An arginine projects from a helix at one side of this site, offering a binder both a positive charge and a long aliphatic stem to lie against. It belongs to the target, a HEAT repeat domain-containing protein from Rotaria, for which a 63-residue minibinder was varied. All structures here were predicted by computation, and the outcomes come from scoring their interfaces, not from experiment.

Target sequence: MVTLDDGNACVRRYACEALGKITTKTATSEVINRLVSALGDDDEYIRMSACRCLGEMSEKVATSQIINQLVIALEDGHVGVREHACEALGKIGKKAATKEVINRIISALRDNHEHVKMSACRYLDKMNEKAATSDVINQLVIALEDESAGVRRYAYEALGKVGEQAASNEVIDRFLMALGHDHDDIGKYA

Starting binder: KSEFSLKVLEKLAEVFENESDIEKIAGKVFDVLVAAAKSEEELSSEDIEEIEEFAEDNFDALQ

In silico complex, binder last:
């Protein structure tokens, strides 16, 4: 979503979006190498665009080098870079479903910005059984009570996918209690 | 059409005219667009759409 008060940032955001469309169409090794370098650019819009573009290339960029760079971007100082890094890792798919990546995504569930938390939920939703750990389940249950309806909705969807693998009595009880406590907001929007 | 958008289009045209290797073209187009995105010059949304369309049409012609 474009912020309303960022006139020059809005124009630069449009230029970065054009970059993404063009680079996705011409996914050559020259462009991929430049995108990897752009993950370290001093301009946050270039870093955000690099994350997004790499995510759009999906399995073509699913190397340990690129995944490690996206993991670094999960701790970027800029919220947009963190959000796009999460999204990119989710789009890369199973090759990004390592224990190290999942542990970093758990930290993203505690981010102070709802869009990062929502992206973390979407990542976990895509990883299914690989994300079915008690730490992930516990953090998703906490997210069911988030102040953001978007976070609550995506947390509910992610738990549906990973809950089959984490059938401990304590986790099931917490999930059921959260369902009884705060699902009116999700139903109101459905 | 702003004077800056014309400069961007001219730089892109030079890339497509002076290079035949699609890998090198893609890298140079990337460099032009990154420079434009980092500049303090203004581009309207219409200018950006024109730049995007120009690059896409030329890449389609190469493929």
């Amino acid at each position: 979503m474009v912020t309303l008060d960022d006139g020059n940032a809005c124009v630069r955001r449009y230029a970065c979006e054009a970059l993404g469309k063009i680079t996705t169409k011409t996914a050559t090794s020259e462009v991929i190498n430049r995108l990897v370098s752009a993950l370290g650019d001093d301009d946050e819009y270039i870093r955000m665009s690099a994350c997004r573009c790499l995510g759009e290339m999906s399995e073509k960029v699913a190397t340990s080098q690129i995944i490690n760079q996206l993991v670094i971007a999960l701790e970027d100082g800029h919220v947009g870079v963190r959000e796009h890094a999460c999204e990119a890792l989710g789009k890369i798919g199973k090759k990004a479903a390592t224990k190290e990546v999942i542990n970093r995504i758990i930290s993203a569930l505690r981010d102070n910005h709802e869009h990062v938390k929502m992206s973390a939920c979407r990542y976990l939703d895509k990883m299914n059984e690989k994300a079915a750990t008690s730490d992930v389940i516990n953090q998703l249950v906490i997210a069911l009570e988030d102040e953001s309806a978007g976070v609550r909705r995506y947390a509910y969807e992610a738990l549906g996918k990973v809950g089959e693998q984490a059938a401990s009595n304590e986790v099931i009880d917490r999930f059921l209690m959260a369902l009884g406590h705060d699902h009116d907001d999700i139903g109101k929007y459905a | 059409k702003s004077e800056f958008s014309l400069k961007v289009l001219e730089k892109l045209a030079e890339v497509f005219e002076n290079e035949s290797d699609i890998e090198k073209i893609a890298g140079k187009v990337f460099d032009v667009l990154v420079a434009a995105a980092k500049s303090e010059e203004e581009l309207s949304s219409e200018d950006i759409e024109e730049i995007e369309e120009f690059a896409e049409d030329n890449f389609d012609a190469l493929q």

In the starting model, that arginine, Arg34, met Gly27, Phe30 and Asp31 on the binder's second helix. The binder's third helix ran along target Tyr14, Ala18, Lys21, Ile22 and Lys25. Each variant was compared with the baseline, the best design up to that point.

Changing binder glycine 27 to leucine and leucine 43 to lysine gave a variant that scored below the baseline. Leu27 rested against target Glu30, Val31 and Arg34, but the backbone hydrogen bond from Gly27 to Arg34 was gone, and binder Asp31 stopped packing there. Lys43 settled against target Val11, which the leucine had only grazed. A bulky residue at 27 may have crowded the arginine.

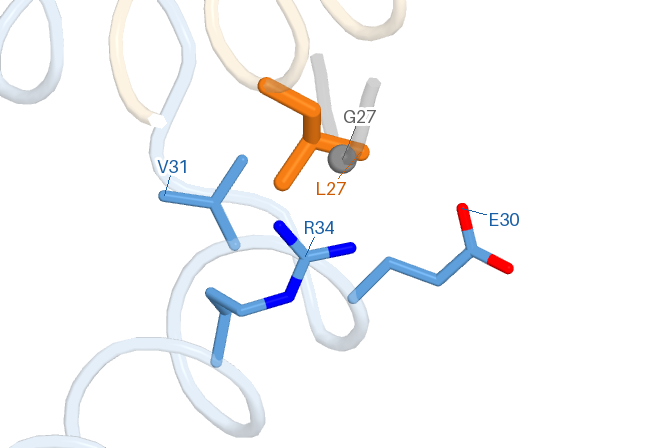
Glycine 27 to leucine beside target Glu30, Val31 and Arg34, with the old side chain in gray, the new one in orange and target residues in blue. Throughout, dashed lines are the polar contacts of just the one model drawn; the description keeps to bonds found in a majority of the models.

With binder glutamate 56 changed to leucine, predicted affinity increased. The glutamate had hardly reached target Lys21 and Lys25, whereas the leucine packed against target Ile22 and Lys25. A nonpolar group covering an isoleucine and a lysine's stem was probably worth more than a charge too distant to pair well. Leu56 was carried forward.

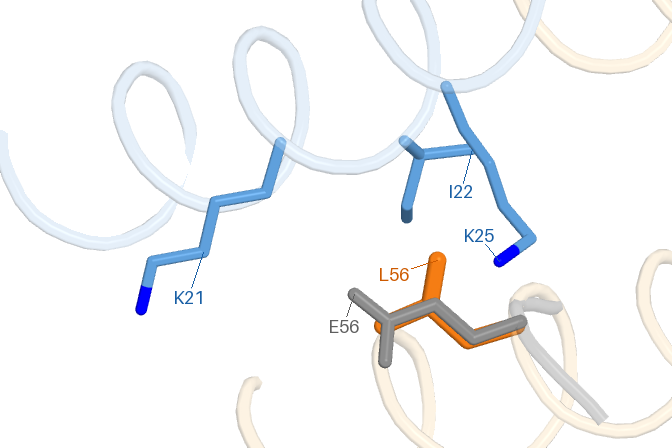
Glutamate 56 to leucine, with target Lys21, Ile22 and Lys25.

Binder isoleucine 48 to leucine, together with phenylalanine 59 to valine, was predicted to be deleterious. Leu48 kept target Val11 and Tyr14 but lost Ala15. Val59 only brushed target Ile22, on which the phenylalanine had rested. Both changes thinned the third helix's nonpolar packing, so either could have been responsible.

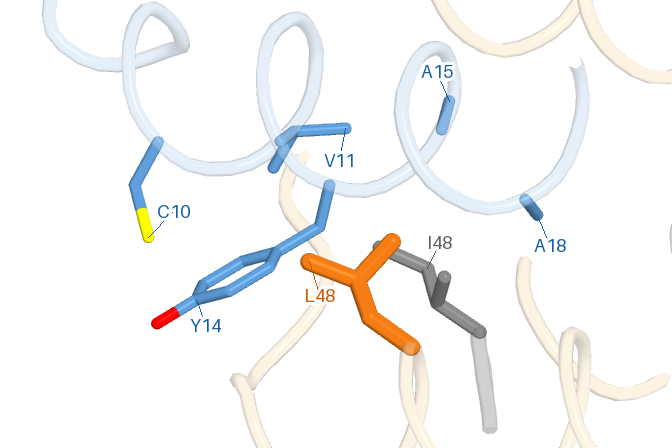
Isoleucine 48 to leucine, near target Val11, Tyr14 and Ala15.

For binder phenylalanine 30 to tryptophan with aspartate 31 to isoleucine, the predicted effect was strongly negative. The larger ring still lay on target Leu19, Arg34 and Leu35 but no longer met Thr23. Ile31 touched Arg34 without being able to replace the aspartate's salt bridge, and the hydrogen bond from binder Gly27 also disappeared. Leaving the arginine without these polar partners was a likely cost.

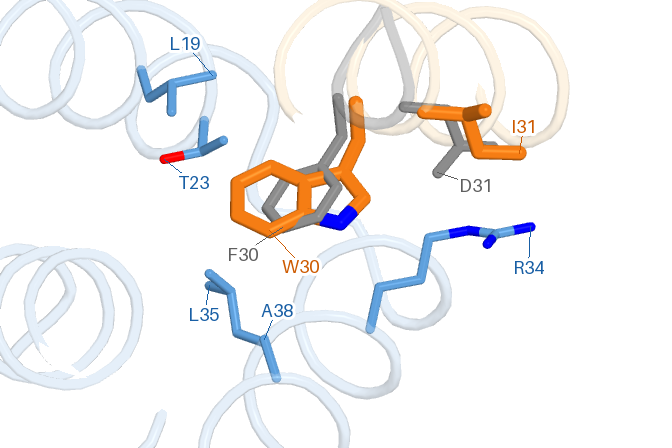
Phenylalanine 30 to tryptophan and aspartate 31 to isoleucine, among target Leu19, Thr23, Arg34 and Leu35.

A variant changing binder glutamate 23 to lysine and alanine 26 to phenylalanine scored far below the baseline. Glu23 had lain against target Thr28, with Ala26 just within reach of Thr26, Thr28 and Val31. The variant could not be placed on the target with confidence, so its contacts are unknown. The reversed charge or the large ring may have disrupted the fit.

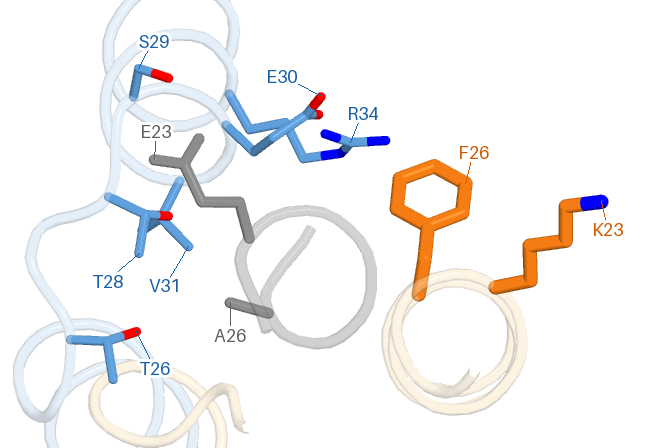
Glutamate 23 to lysine and alanine 26 to phenylalanine, laid onto the earlier design's pose near target Thr26, Thr28 and Val31.

Predicted affinity decreased when binder glycine 27 was changed to alanine and leucine 33 to tryptophan. Like the earlier leucine, Ala27 touched target Arg34 in place of the backbone hydrogen bond, suggesting that even a methyl group interfered. Trp33 kept target Leu19 but exchanged Ile22 for Ala15, so it too may have contributed.

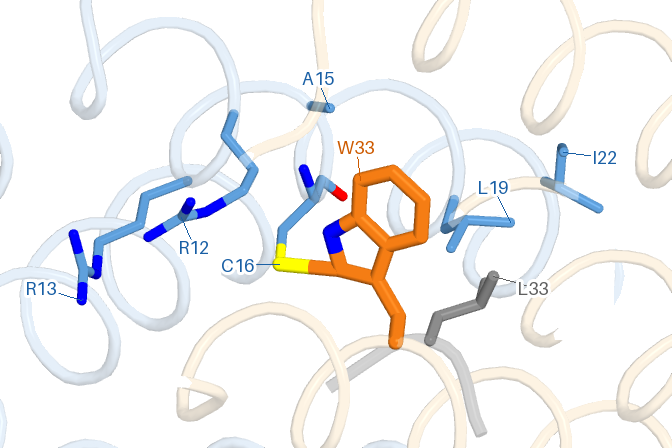
Leucine 33 to tryptophan, beside target Ala15, Leu19 and Ile22.

Binder isoleucine 22 to tyrosine and glutamate 23 to aspartate were together predicted to be beneficial. The isoleucine had made no lasting contact, while the tyrosine lay against target Thr28. Where Glu23 had simply packed on Thr28 in the baseline, Asp23 hydrogen-bonded to Thr28, Ser29 and the backbone of Glu30. The shorter acid appeared to suit these polar groups despite Glu30's nearby negative charge. Both changes were kept.

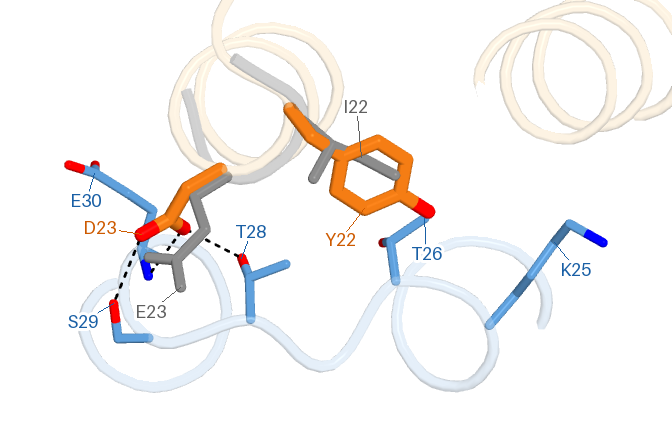
Isoleucine 22 to tyrosine and glutamate 23 to aspartate, with target Thr28, Ser29 and Glu30.

Changing binder phenylalanine 30 to histidine and alanine 37 to leucine had a large negative predicted effect. His30 retained target Thr23 and Arg34 but lost Leu19 and Leu35, plausibly because a smaller, polar ring is a poor partner for leucines. Leu37 packed against target Ile46 and made a backbone hydrogen bond to Arg12, where the alanine had made only glancing contact.

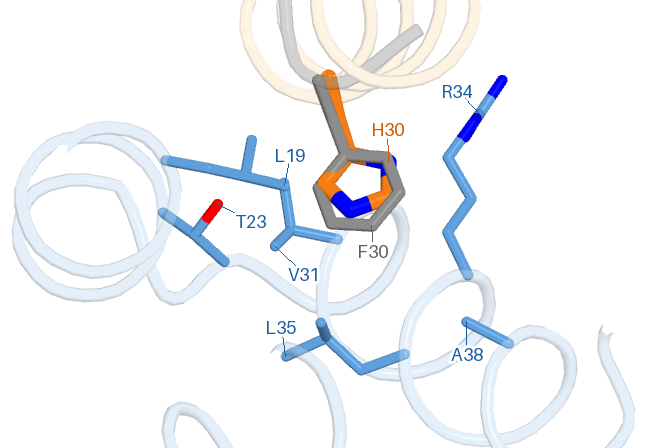
Phenylalanine 30 to histidine, among target Leu19, Thr23, Arg34 and Leu35.

The variant with binder alanine 37 to valine and isoleucine 48 to valine scored above the baseline. Val37 nestled among target Ala15, Cys16, Leu19 and Ile46, a wider fit than alanine or leucine had achieved. Val48 stayed on target Tyr14 and traded Ala15 for Ala18, while binder Leu43 took up Ala15. Filling the nonpolar hollow at 37 seems the likelier benefit, though it was not tested alone. Both valines joined the baseline.

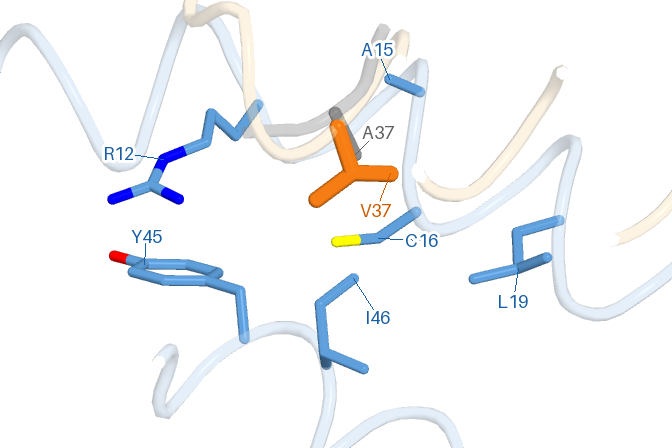
Alanine 37 to valine, with target Ala15, Cys16, Leu19 and Ile46.

The predicted effect of binder isoleucine 25 to alanine with glutamate 40 to glycine was positive. Neither residue at 25 had a consistent contact with the target, and the glycine largely gave up the glutamate's packing against target Arg12. The contacts did not explain the gain. Both changes were retained.

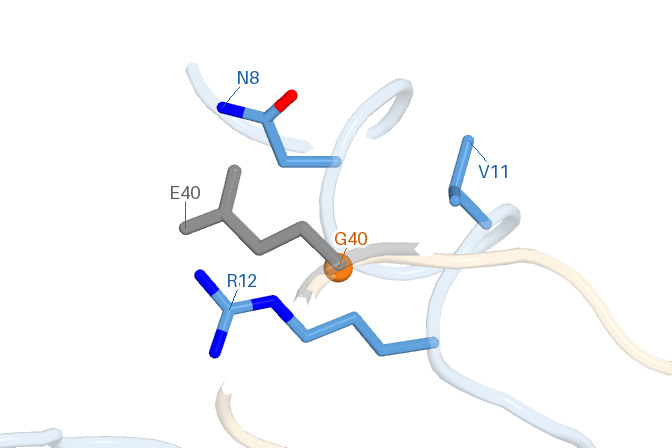
Glutamate 40 to glycine, near target Val11 and Arg12.

Predicted affinity decreased sharply with binder glutamate 41 to arginine and serine 45 to glutamate. Glu41 had skimmed target Val11, whereas Arg41 met Ile172 and formed a salt bridge with Asp173, both outside the original site. Glu45 lost the serine's contact with target Tyr14. The new salt bridge may have reflected a shifted pose more than an improved fit.

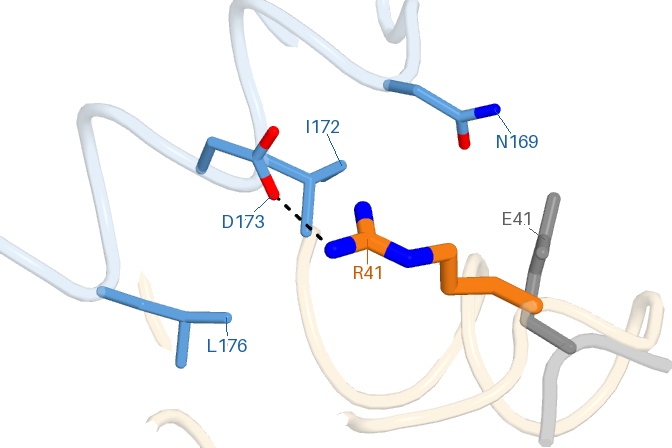
Glutamate 41 to arginine near target Ile172 and Asp173, with the old binder laid onto the new pose.

Binder leucine 6 to asparagine, paired with glutamate 42 to proline, was predicted to be neutral. Position 6 stayed clear of the target. Pro42 packed against target Val11, which the glutamate had scarcely touched, but this brought no evident net gain and the baseline stood.

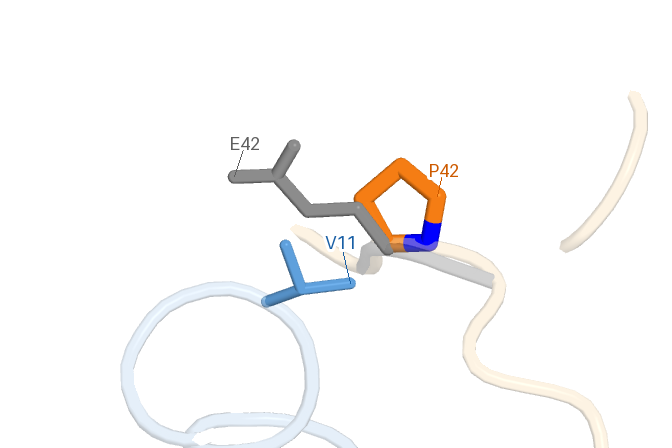
Glutamate 42 to proline, beside target Val11.

After binder glycine 40 was changed to arginine and phenylalanine 59 to leucine, the variant scored about level with the baseline. Arg40 gained packing against target Arg12 but brought like charges together, effects that may have cancelled. Leu59 preserved the phenylalanine's contact with target Thr26. Neither change was adopted.

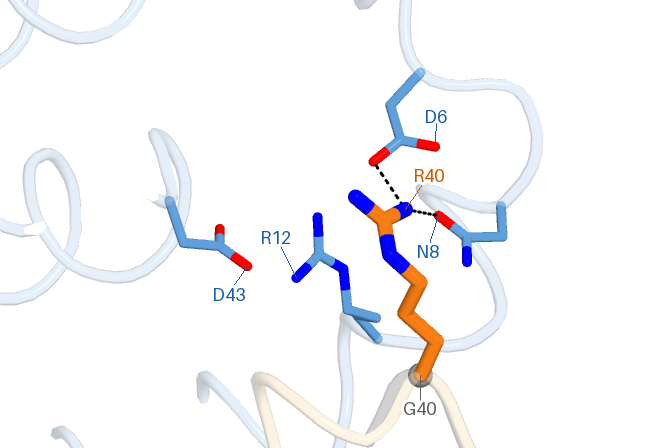
Glycine 40 to arginine, near target Asp6, Arg12 and Asp43.

Changing binder valine 34 to isoleucine and leucine 43 to arginine was predicted to be highly deleterious. Ile34 kept target Ile46 but lost Leu19, and Arg43 lay on target Val11 instead of Ala15. Binder Val37 also left Leu19, and binder Glu52 lost its salt bridge to target Lys25. Extra bulk at 34 or charge at 43 may have unseated the nonpolar center of the interface.

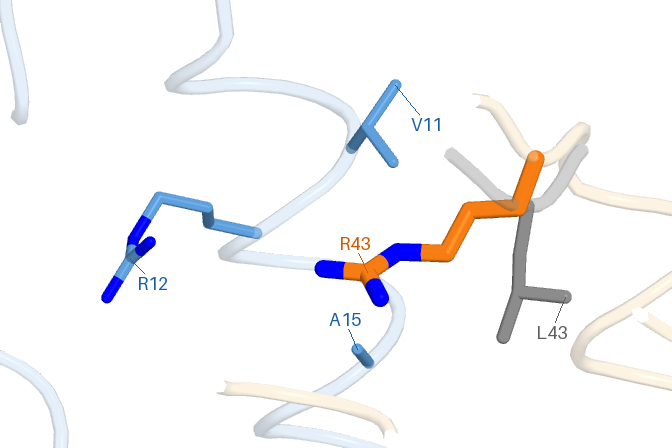
Leucine 43 to arginine near target Val11, Arg12 and Ala15, with the old binder laid onto the new pose.

Binder glutamate 41 to proline with glutamate 52 to arginine scored far below the baseline. Pro41 lost only a faint contact with target Val11. Glu52 had formed salt bridges with target Lys21 and Lys25, whereas Arg52 kept just the packing on Ile22, and binder Val37 again parted from target Leu19. Replacing an acid with a base beside these lysines was the most plausible cause.

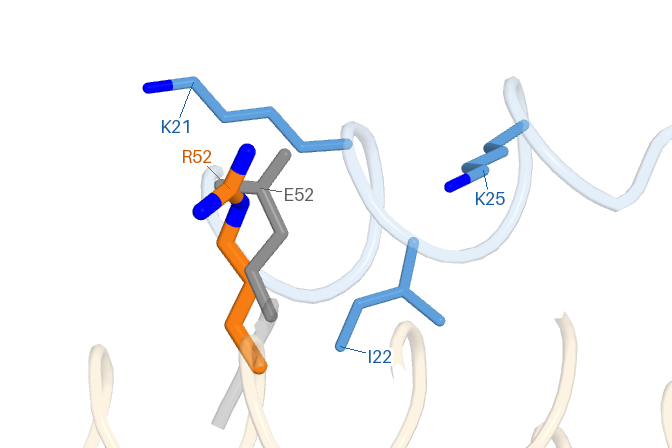
Glutamate 52 to arginine, with target Lys21, Ile22 and Lys25.

The best design overall combined Tyr22, Asp23, Ala25, Val37, Gly40, Val48 and Leu56. It scored far above the starting binder, and its interface was predicted with confidence.

Final binder: KSEFSLKVLEKLAEVFENESDYDKAAGKVFDVLVAAVKSGEELSSEDVEEIEEFALDNFDALQ

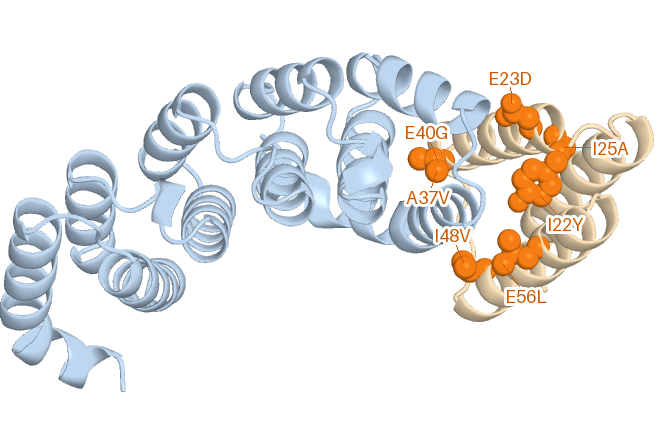
The final complex, with the target in pale blue, the binder in pale orange and side chains that differ from the start as orange spheres.

Taken together, the predictions favored closely fitted nonpolar side chains over target Ala15, Leu19, Ile22, Leu35 and Ile46: phenylalanine at binder position 30, leucine at 33 and 43, and valine at 34 and 37. Valine at 48 suited target Tyr14 and Ala18, and leucine at 56 suited the surface by Ile22 and Lys25. Around this center they favored polar partners: binder Gly27 and Asp31 for target Arg34, Glu52 for Lys21 and Lys25, and Asp23, with Tyr22 alongside, for Thr28 to Glu30. Binder Lys38 kept its salt bridge to target Asp41, though it was never varied.

Because most changes came in pairs, the cautions are inferences. The predictions argued against a side chain at binder position 27, another ring at 30, extra bulk at 26, 33 or 34, loss of the acid at 31, and positive charge at 23, 41, 43 or 52.